Side-chain swaps in a minibinder against prephenate dehydratase

The target is prephenate dehydratase from Lactobacillaceae.

Target sequence: MQIHTLGPKTTDSYNAYQYACQHLEGVRKYDVSLHPSFQDIYAKLDQYHGDLFLVPVAYRNSDGTNWTDNNLIFGQQLSIVNCFHLPLRTMVLVQNKNCQNGRSIIHPSTIGILNNCLPTIDTQKIKFVTSKPLALSTFLEQHFQFGIFSYGDFEPHDTDQYQILTRLNPHMIWCLYQIK

Starting sequence of the 63-residue binder: KKYRFFSEIVYDKEEKEYLVFLYLEDLETGEKQEIASFSTTLSGKQFKIDEEFESDDGILPFQ

Backbone model:
């Protein structure tokens, strides 16, 4: 029996899984299954009867569908069995000084942070990816002016080419489902 | 700034379910925001939540 969440092991979701193992009874019985996106989990619920599924309540898909919408869409397949508070790792909004193209690379769930910090951002130039670690690797390998990701992952690459525009330690509520 | 994350749980006799409400309270102003609500057939003990914490960076789920 498995507990499903977003991978790789550098995600806040994996950190939340480790927290759940330490603080919630019965979670340690489940083997972790890490997915490339939360959509991959939602699309395969029929294959995971009896398994657990861990997701942040601030989750937003690239099409704008959020956690509340998914509760309605998948309500017959999911039972909420626990919720807990755990902050995210330090998150940074970073500018590449060598890039002036207005392009941003983010996970969709962080779009509110992007818009609050950069209210004049060109929303047509935002590329969405399925995790913050993927946003970082894409930011480093391709030409994006702005990106949002975990500071701990960015720190080894932090040079004078980049400027940290903001730092956040957002608090998150995590939802644990049992898959019916 | 100081916050309180807590739950309120009400049994709905008609639907034979527990209604769980999750709140975030700003302890300086007393302002309370509902961040989620859902129903469950579970007894609700695992949803008894009452935590205080400090944050300068704001609170999700909606950021």
């Amino acid at each position: 029996m498995q507990i499903h969440t977003l991978g790789p092991k550098t995600t806040d979701s994996y950190n939340a899984y480790q927290y759940a193992c330490q603080h919630l009874e019965g979670v340690r019985k489940y083997d972790v299954s890490l997915h490339p996106s939360f959509q991959d989990i939602y699309a395969k619920l029929d294959q995971y009867h009896g398994d657990l599924f861990l997701v942040p309540v601030a989750y937003r898909n690239s099409d704008g569908t959020n956690w509340t919408d998914n509760n309605l869409i998948f309500g017959q397949q999911l039972s909420i069995v626990n919720c807990f508070h755990l902050p995210l790792r330090t998150m940074v909004l970073v500018q590449n000084k060598n890039c002036q193209n207005g392009r941003s690379i983010i996970h969709p769930s962080t779009i509110g942070i992007l818009n609050n910090c950069l209210p004049t951002i060109d929303t047509q130039k935002i590329k969405f990816v399925t995790s913050k670690p993927l946003a970082l690797s894409t930011f480093l390998e391709q030409h994006f002016q702005f990106g949002i990701f975990s500071y701990g992952d960015f720190e080894p690459h932090d040079t004078d080419q980049y400027q940290i525009l903001t730092r956040l330690n957002p608090h998150m509520i995590w939802c644990l489902y049992q898959i019916k | 700034k100081k916050y309180r994350f807590f739950s309120e749980i009400v049994y709905d006799k008609e639907e034979k379910e527990y209604l769980v409400f999750l709140y975030l309270e700003d302890l300086e102003t007393g302002e309370k925001q509902e961040i989620a609500s859902f129903s469950t057939t579970l007894s609700g003990k695992q949803f008894k939540i009452d935590e205080e914490f400090e944050s300068d960076d704001g609170i999700l789920p909606f950021q």

All structures and binding effects described here, however plausible, are computed predictions and have not been measured.

The first mutant combines F38Y+F47Y+L60F, and its interface is predicted to be far less stable than that of the starting design. Originally, the binder's strand residue Phe38 rests against target Ile80, and its loop residue Phe47 covers Ile80, Val81 and Asn82. Leu60, also in a loop, lies against target Pro170 and Met172 and forms a main-chain hydrogen bond with His171. The mutant has no reliable placement on the target. Burying two new hydroxyl groups may be costly, or a ring at position 60 may fit poorly, but the three swaps cannot be separated. The starting design remains the current lead.

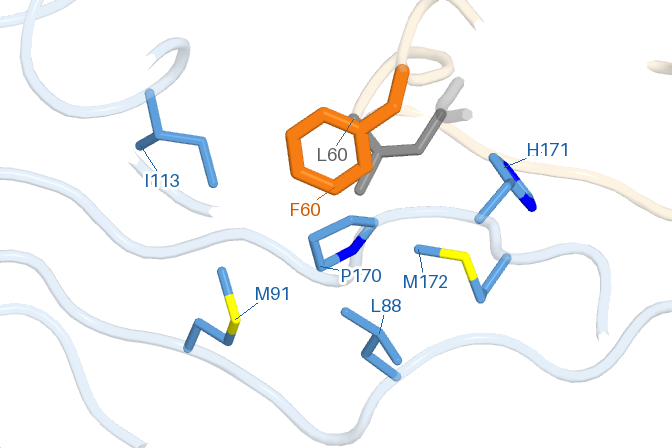
L60F near target Pro170, His171 and Met172, with the old side chain in gray, the new one in orange and target residues in blue. Here and below, any dashes link polar atoms that lie close in one sampled model; some don't hold up in repeat predictions, and the text doesn't count them.

Next to the current lead, T41K+G58A is predicted to bind the target better. Both positions lie in binder loops. Neither threonine nor lysine at 41 holds a lasting contact, and Ala58 gives up the glancing contact of Gly58 with target Pro170 and His171. The gains appear elsewhere: binder Phe5 reaches His171, Gln46 settles against Asn82, and the backbone of Gln63 hydrogen-bonds to Asn66. The effect may be indirect, perhaps because alanine restricts a flexible loop. Both swaps are carried forward.

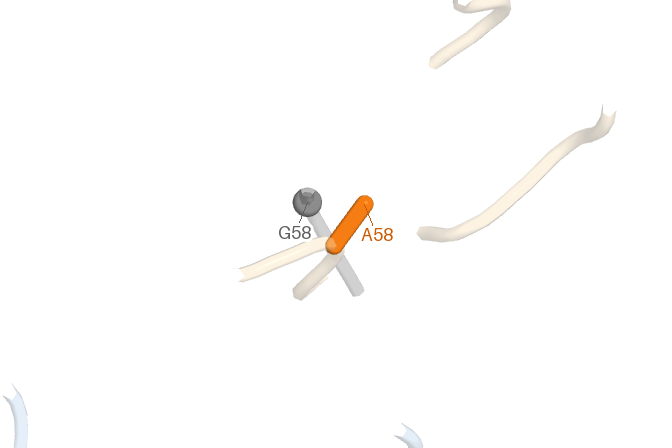
G58A, with no target residue near enough to be drawn.

Q63P and the current lead are expected to bind about equally. At the binder's C-terminus, Gln63 lies against target Arg60, hydrogen-bonds to it and makes the backbone bond to Asn66. Proline only grazes these two residues, while binder Ile35 gains contact with Ile173. Hydrogen bonds at an exposed chain end compete with water, which may explain why losing them matters so little. The lead keeps Gln63.

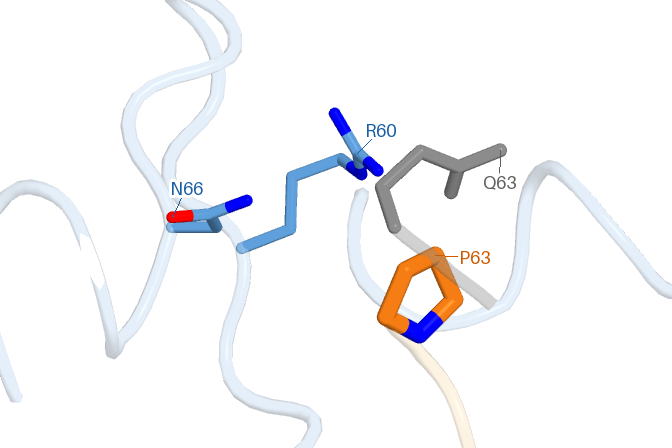
Q63P beside target Arg60 and Asn66.

With G44K, predicted affinity falls far below that of the current lead. Gly44 sits in a binder loop and has no persistent contact with the target, yet the lysine mutant cannot be positioned with confidence. Contacts do not explain this. Glycine can adopt backbone angles that are strained for other residues, and the loop between Leu42 and Phe47 may need that freedom. Gly44 stays.

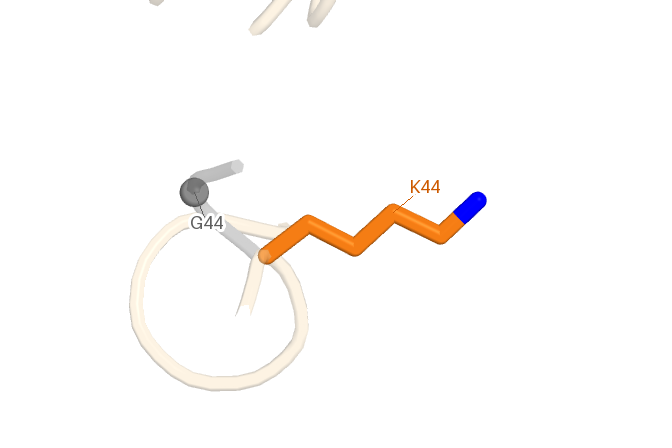
G44K, with no target residue within drawing range.

Following D56N+D57T+L60M, the target is predicted to be bound better than by the current lead. All three swaps lie in the binder's C-terminal loop region. Asp56 has no stable contact, whereas Asn56 brushes target Asn169. Thr57 keeps the aspartate's contact with Leu168 and adds a hydrogen bond to the backbone of Asn169, as does nearby binder Ser55. Met60 touches His171 more lightly than Leu60 does, and the recent Gln46–Asn82 contact and Gln63–Asn66 bond disappear. Neutral polar groups cost less to remove from water than carboxylates and may suit this stretch of target backbone, although no swap is tested alone. This mutant becomes the lead.

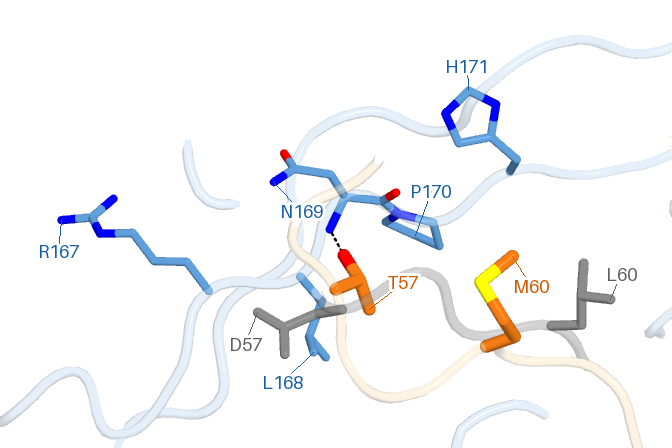
D57T and L60M along the target segment from Arg167 to His171.

If E51Y+N56G is engineered into this binder, the predicted result is a far looser partner for the target. In the lead, Glu51 on the binder's fourth strand lies against target His85 and hydrogen-bonds to it, while Asn56 only skims Asn169. The mutant has no well-defined binding position. Losing the carboxylate is the likelier cause, given its more substantial contact, but glycine could also loosen the loop. Neither swap is kept.

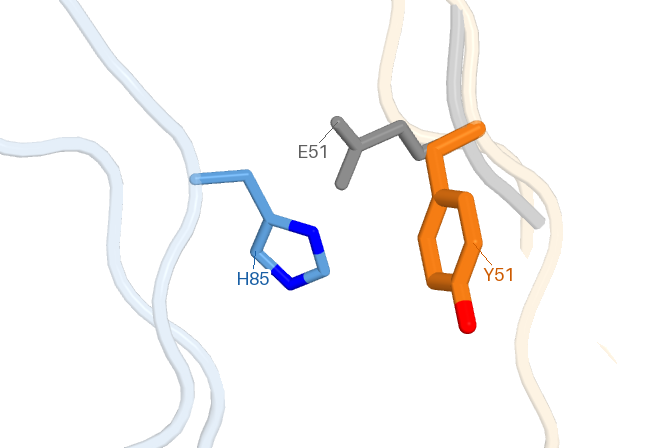
E51Y near target His85, with the mutant laid onto the earlier design's pose.

The interface after F38Y+I59M is computed to be much less stable. Binder Phe38 now lies against both Trp67 and Ile80 of the target, whereas loop residue Ile59 has no consistent contact. No dependable complex emerges for the mutant. This is the second large loss involving Tyr38, which suggests that a hydroxyl is unwelcome in this hydrophobic patch, though other swaps accompany it both times. The lead is unchanged.

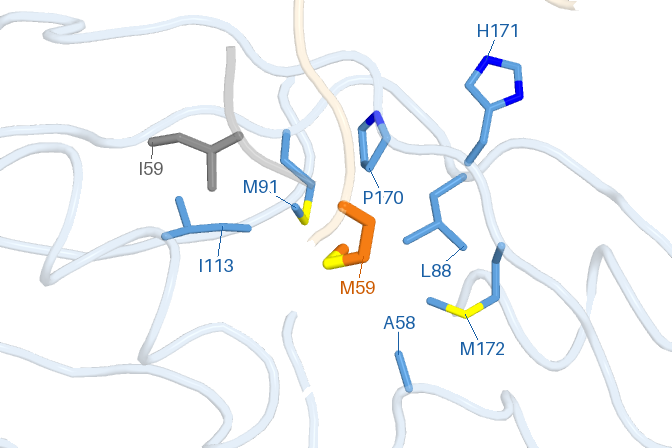
I59M near target Ala58, Pro170 and Met172, with the mutant superimposed on the earlier design's pose.

Compared with the current lead, E51Y alone is predicted to bind far worse. The pairing of binder Glu51 with target His85 gives way to a model with no trustworthy placement, so this swap is enough to cause a large loss without N56G. A carboxylate is a good hydrogen-bond acceptor for histidine and also attracts it if the imidazole is protonated. The bulky, neutral tyrosine probably cannot reproduce that arrangement. Glu51 is retained.

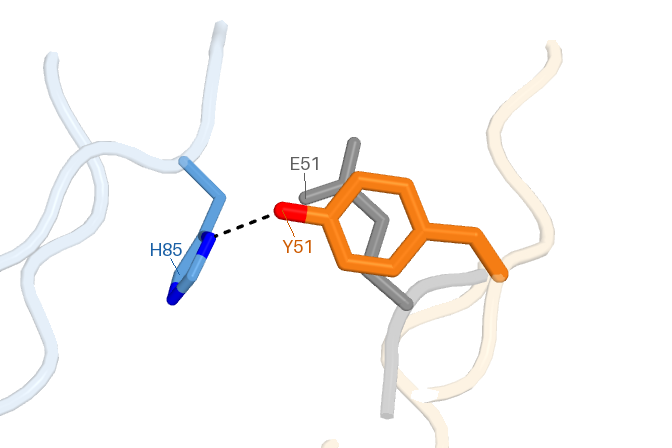
E51Y beside target His85.

Between F53R+S55L and the current lead, the mutant is expected to be much the weaker binder. Both positions are on the binder's fourth strand, where Phe53 lies against target His85 and His171, and Ser55 hydrogen-bonds to the backbone of Asn169. The mutant's position on the target is uncertain. Arginine puts a positive charge where an aromatic ring meets two histidines, and leucine has no hydroxyl to offer the backbone. Either could be responsible, and both are dropped.

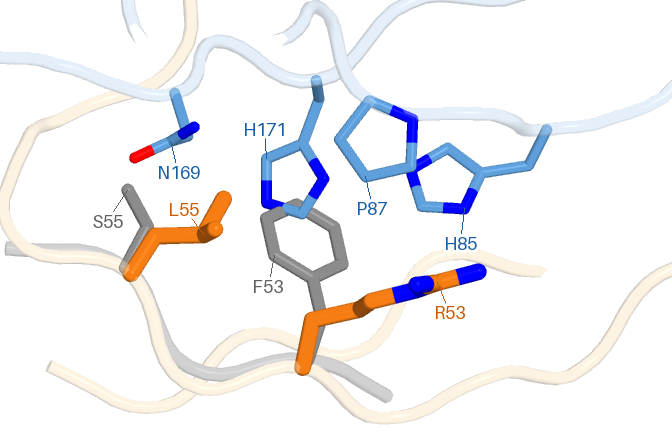
F53R and S55L near target His85, Asn169 and His171.

For F5W+I35A, modelled affinity is diminished relative to the current lead. Phe5, on the binder's first strand, spans target His85, His171 and Ile173, but Trp5 keeps only Ile173. On the third strand, Ala35 loses the faint contact of Ile35 with Ile173. The binder shifts on the target, gaining contact between its Gln46 and Asn82 but losing the bond from its Thr57 to Asn169. The larger indole may fit poorly, or the shorter alanine may leave a gap. The lead stays as it is.

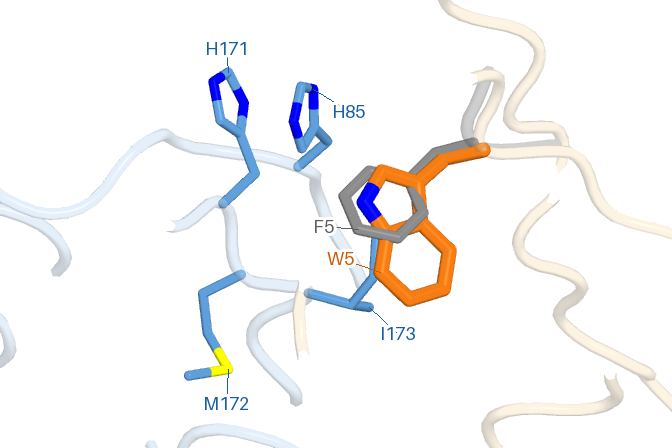
F5W near target His85, His171, Met172 and Ile173.

After L22F, the target should be bound better than by the current lead, according to the prediction. Leu22, on the binder's second strand, only just reaches target Ile173, whereas Phe22 sits firmly against both Cys83 and Ile173. Other binder residues gain too: Phe5 meets Met172, Ala36 meets Val57, and Phe38 meets Cys83. This single swap suggests that the ring fills a hydrophobic space that leucine leaves partly empty. Phe22 joins the lead.

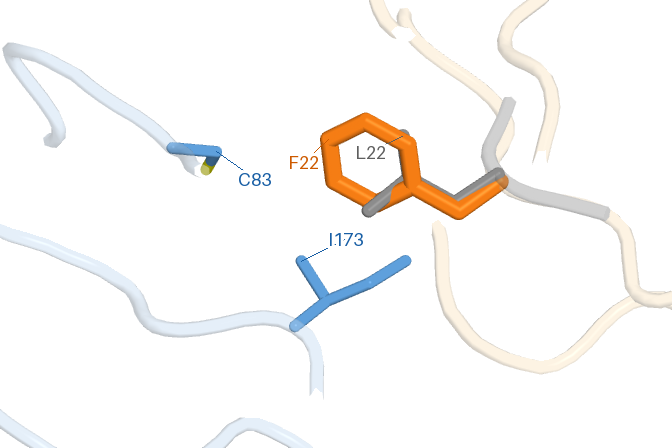
L22F beside target Cys83 and Ile173.

With Q46N built in, the binder is predicted to be an essentially unchanged partner. In the lead, binder loop residue Gln46 is again in contact with target Asn82. The shorter Asn46 keeps that contact, hydrogen-bonds to the backbone of Val81 and forms a main-chain bond with Cys83. However, binder Thr57 loses its bond to Asn169. The changes may offset each other, and added hydrogen bonds need not bring a net gain. Gln46 stays in the lead.

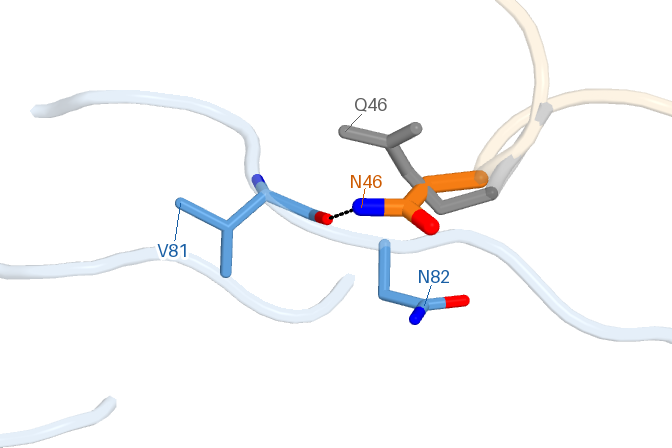
Q46N beside target Val81 and Asn82.

F38L+L42Y gives an interface that is predicted to be far less stable. Binder Phe38 by now contacts target Trp67, Ile80 and Cys83, and loop residue Leu42 rests on Val81. The mutant finds no convincing position. Leucine may underfill the space occupied by the ring, while tyrosine may be too large or polar beside Val81. The pair is discarded without showing which matters more.

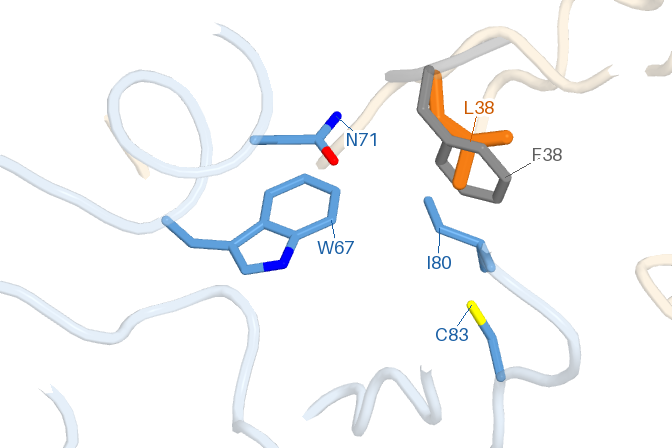
F38L among target Trp67, Asn71, Ile80 and Cys83.

Set against the current lead, A36G+E51D is modelled as binding better. On the binder's third strand, Ala36 lies against target Val57 and Trp67, while Gly36 only brushes Trp67 and Thr68. The neighboring Ser37, however, gains backbone hydrogen bonds to Thr68 and Asn71, and binder Phe22 reaches Trp67. Removing the methyl group may let the strand approach this target helix more closely. Asp51 preserves the contact and hydrogen bond with His85, consistent with the carboxylate being the important feature. Binder Asn56 and Thr57 lose bonds to the Asn169 backbone. Neither swap can be credited alone, and both enter the lead.

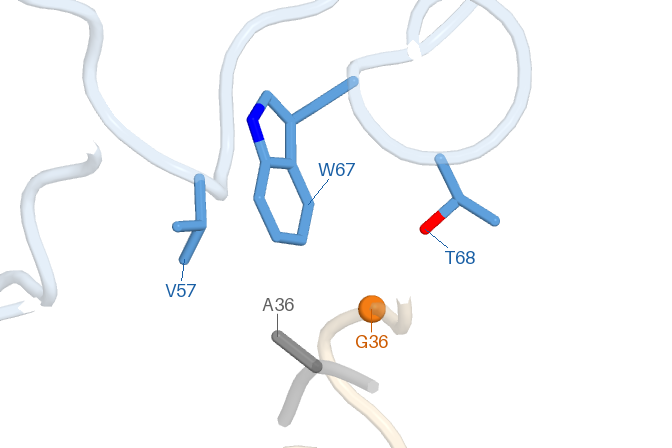
A36G near target Val57, Trp67 and Thr68.

In the comparison of F53L+N56Q with the current lead, the mutant is predicted to bind far more weakly. Binder Phe53 still lies against target His85 and His171. Asn56 now hydrogen-bonds to Thr166 and the backbone of Arg167, and rests against Leu168. No reliable arrangement is found for the mutant. Leucine lacks a flat face to present to the histidines, and glutamine's extra methylene may push its amide out of position. As with Arg53, a second swap prevents a firm attribution. The lead is retained.

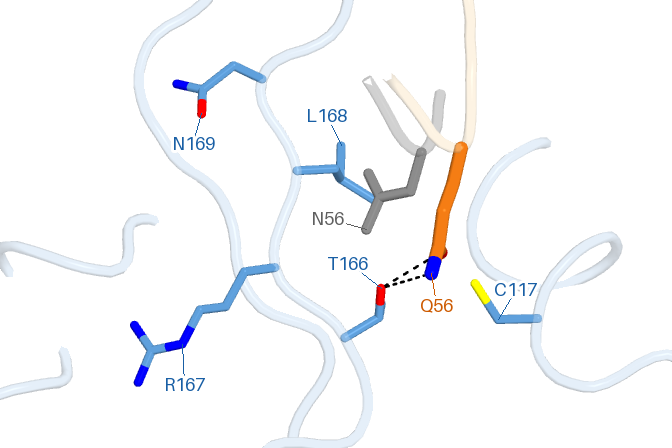
N56Q near target Thr166, Arg167, Leu168 and Asn169.

With Q46N+F47R, computed affinity is greatly diminished versus the current lead. In this binder loop, Gln46 now hydrogen-bonds to the backbone of target Val81, and Phe47 covers Ile80, Val81, Asn82 and Cys83. The mutant cannot be placed with any certainty. Because Q46N alone made little difference in an earlier lead, suspicion falls on Arg47, which would bring a charge onto a largely nonpolar surface. Neither swap is adopted.

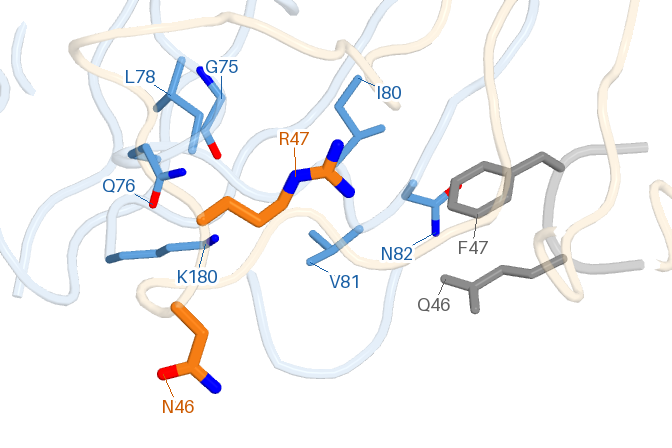
F47R and Q46N near target Ile80, Val81 and Asn82, with the mutant laid onto the earlier design's pose.

The best design overall carries L22F+A36G+T41K+E51D+D56N+D57T+G58A+L60M. It is predicted to bind far better than the starting design, and its interface is modelled with confidence.

Final binder sequence: KKYRFFSEIVYDKEEKEYLVFFYLEDLETGEKQEIGSFSTKLSGKQFKIDDEFESNTAIMPFQ

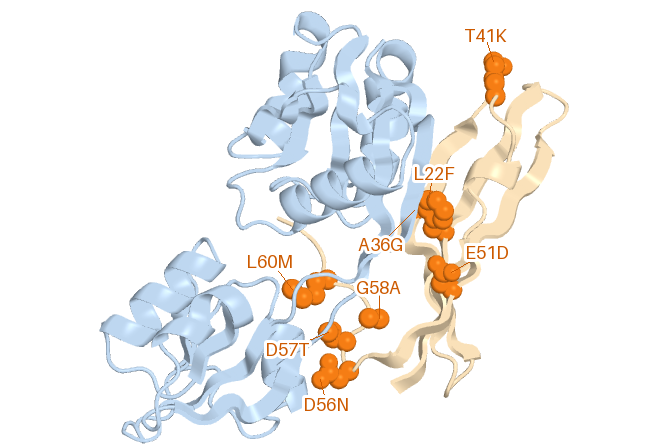
The final complex, with the target in pale blue, the binder in pale orange and side chains that differ from the start as orange spheres.

For this target, the predictions favor a core of binder phenylalanines. Phe22, Phe38 and Phe47 cover the hydrophobic surface formed by target Trp67, Ile80, Val81, Cys83 and Ile173, while Phe5 and Phe53 meet His85 and His171. Of these, only Phe22 is supported by a single swap. Target His85 is best served by an acidic side chain at binder position 51, either aspartate or glutamate.

Around this core, the models favor glycine at binder position 36, with the Ser37 backbone bonding to the target helix, and small, neutral polar side chains at 55 to 57 along target Thr166 to Pro170. In the final model, binder Ala58 forms a main-chain bond with His171, Met60 lies against Met91 and Ile113, and Phe62 against Leu88, Met172 and Trp174. Binder positions 46 and 63 tolerate the swaps tried singly.

The clearest things to avoid, by prediction, are tyrosine at binder position 51 and lysine in place of Gly44. Replacing Phe5, Phe38, Phe47 or Phe53 also looks unfavorable, since every mutant that does so is predicted to bind more weakly, although each carries another swap as well.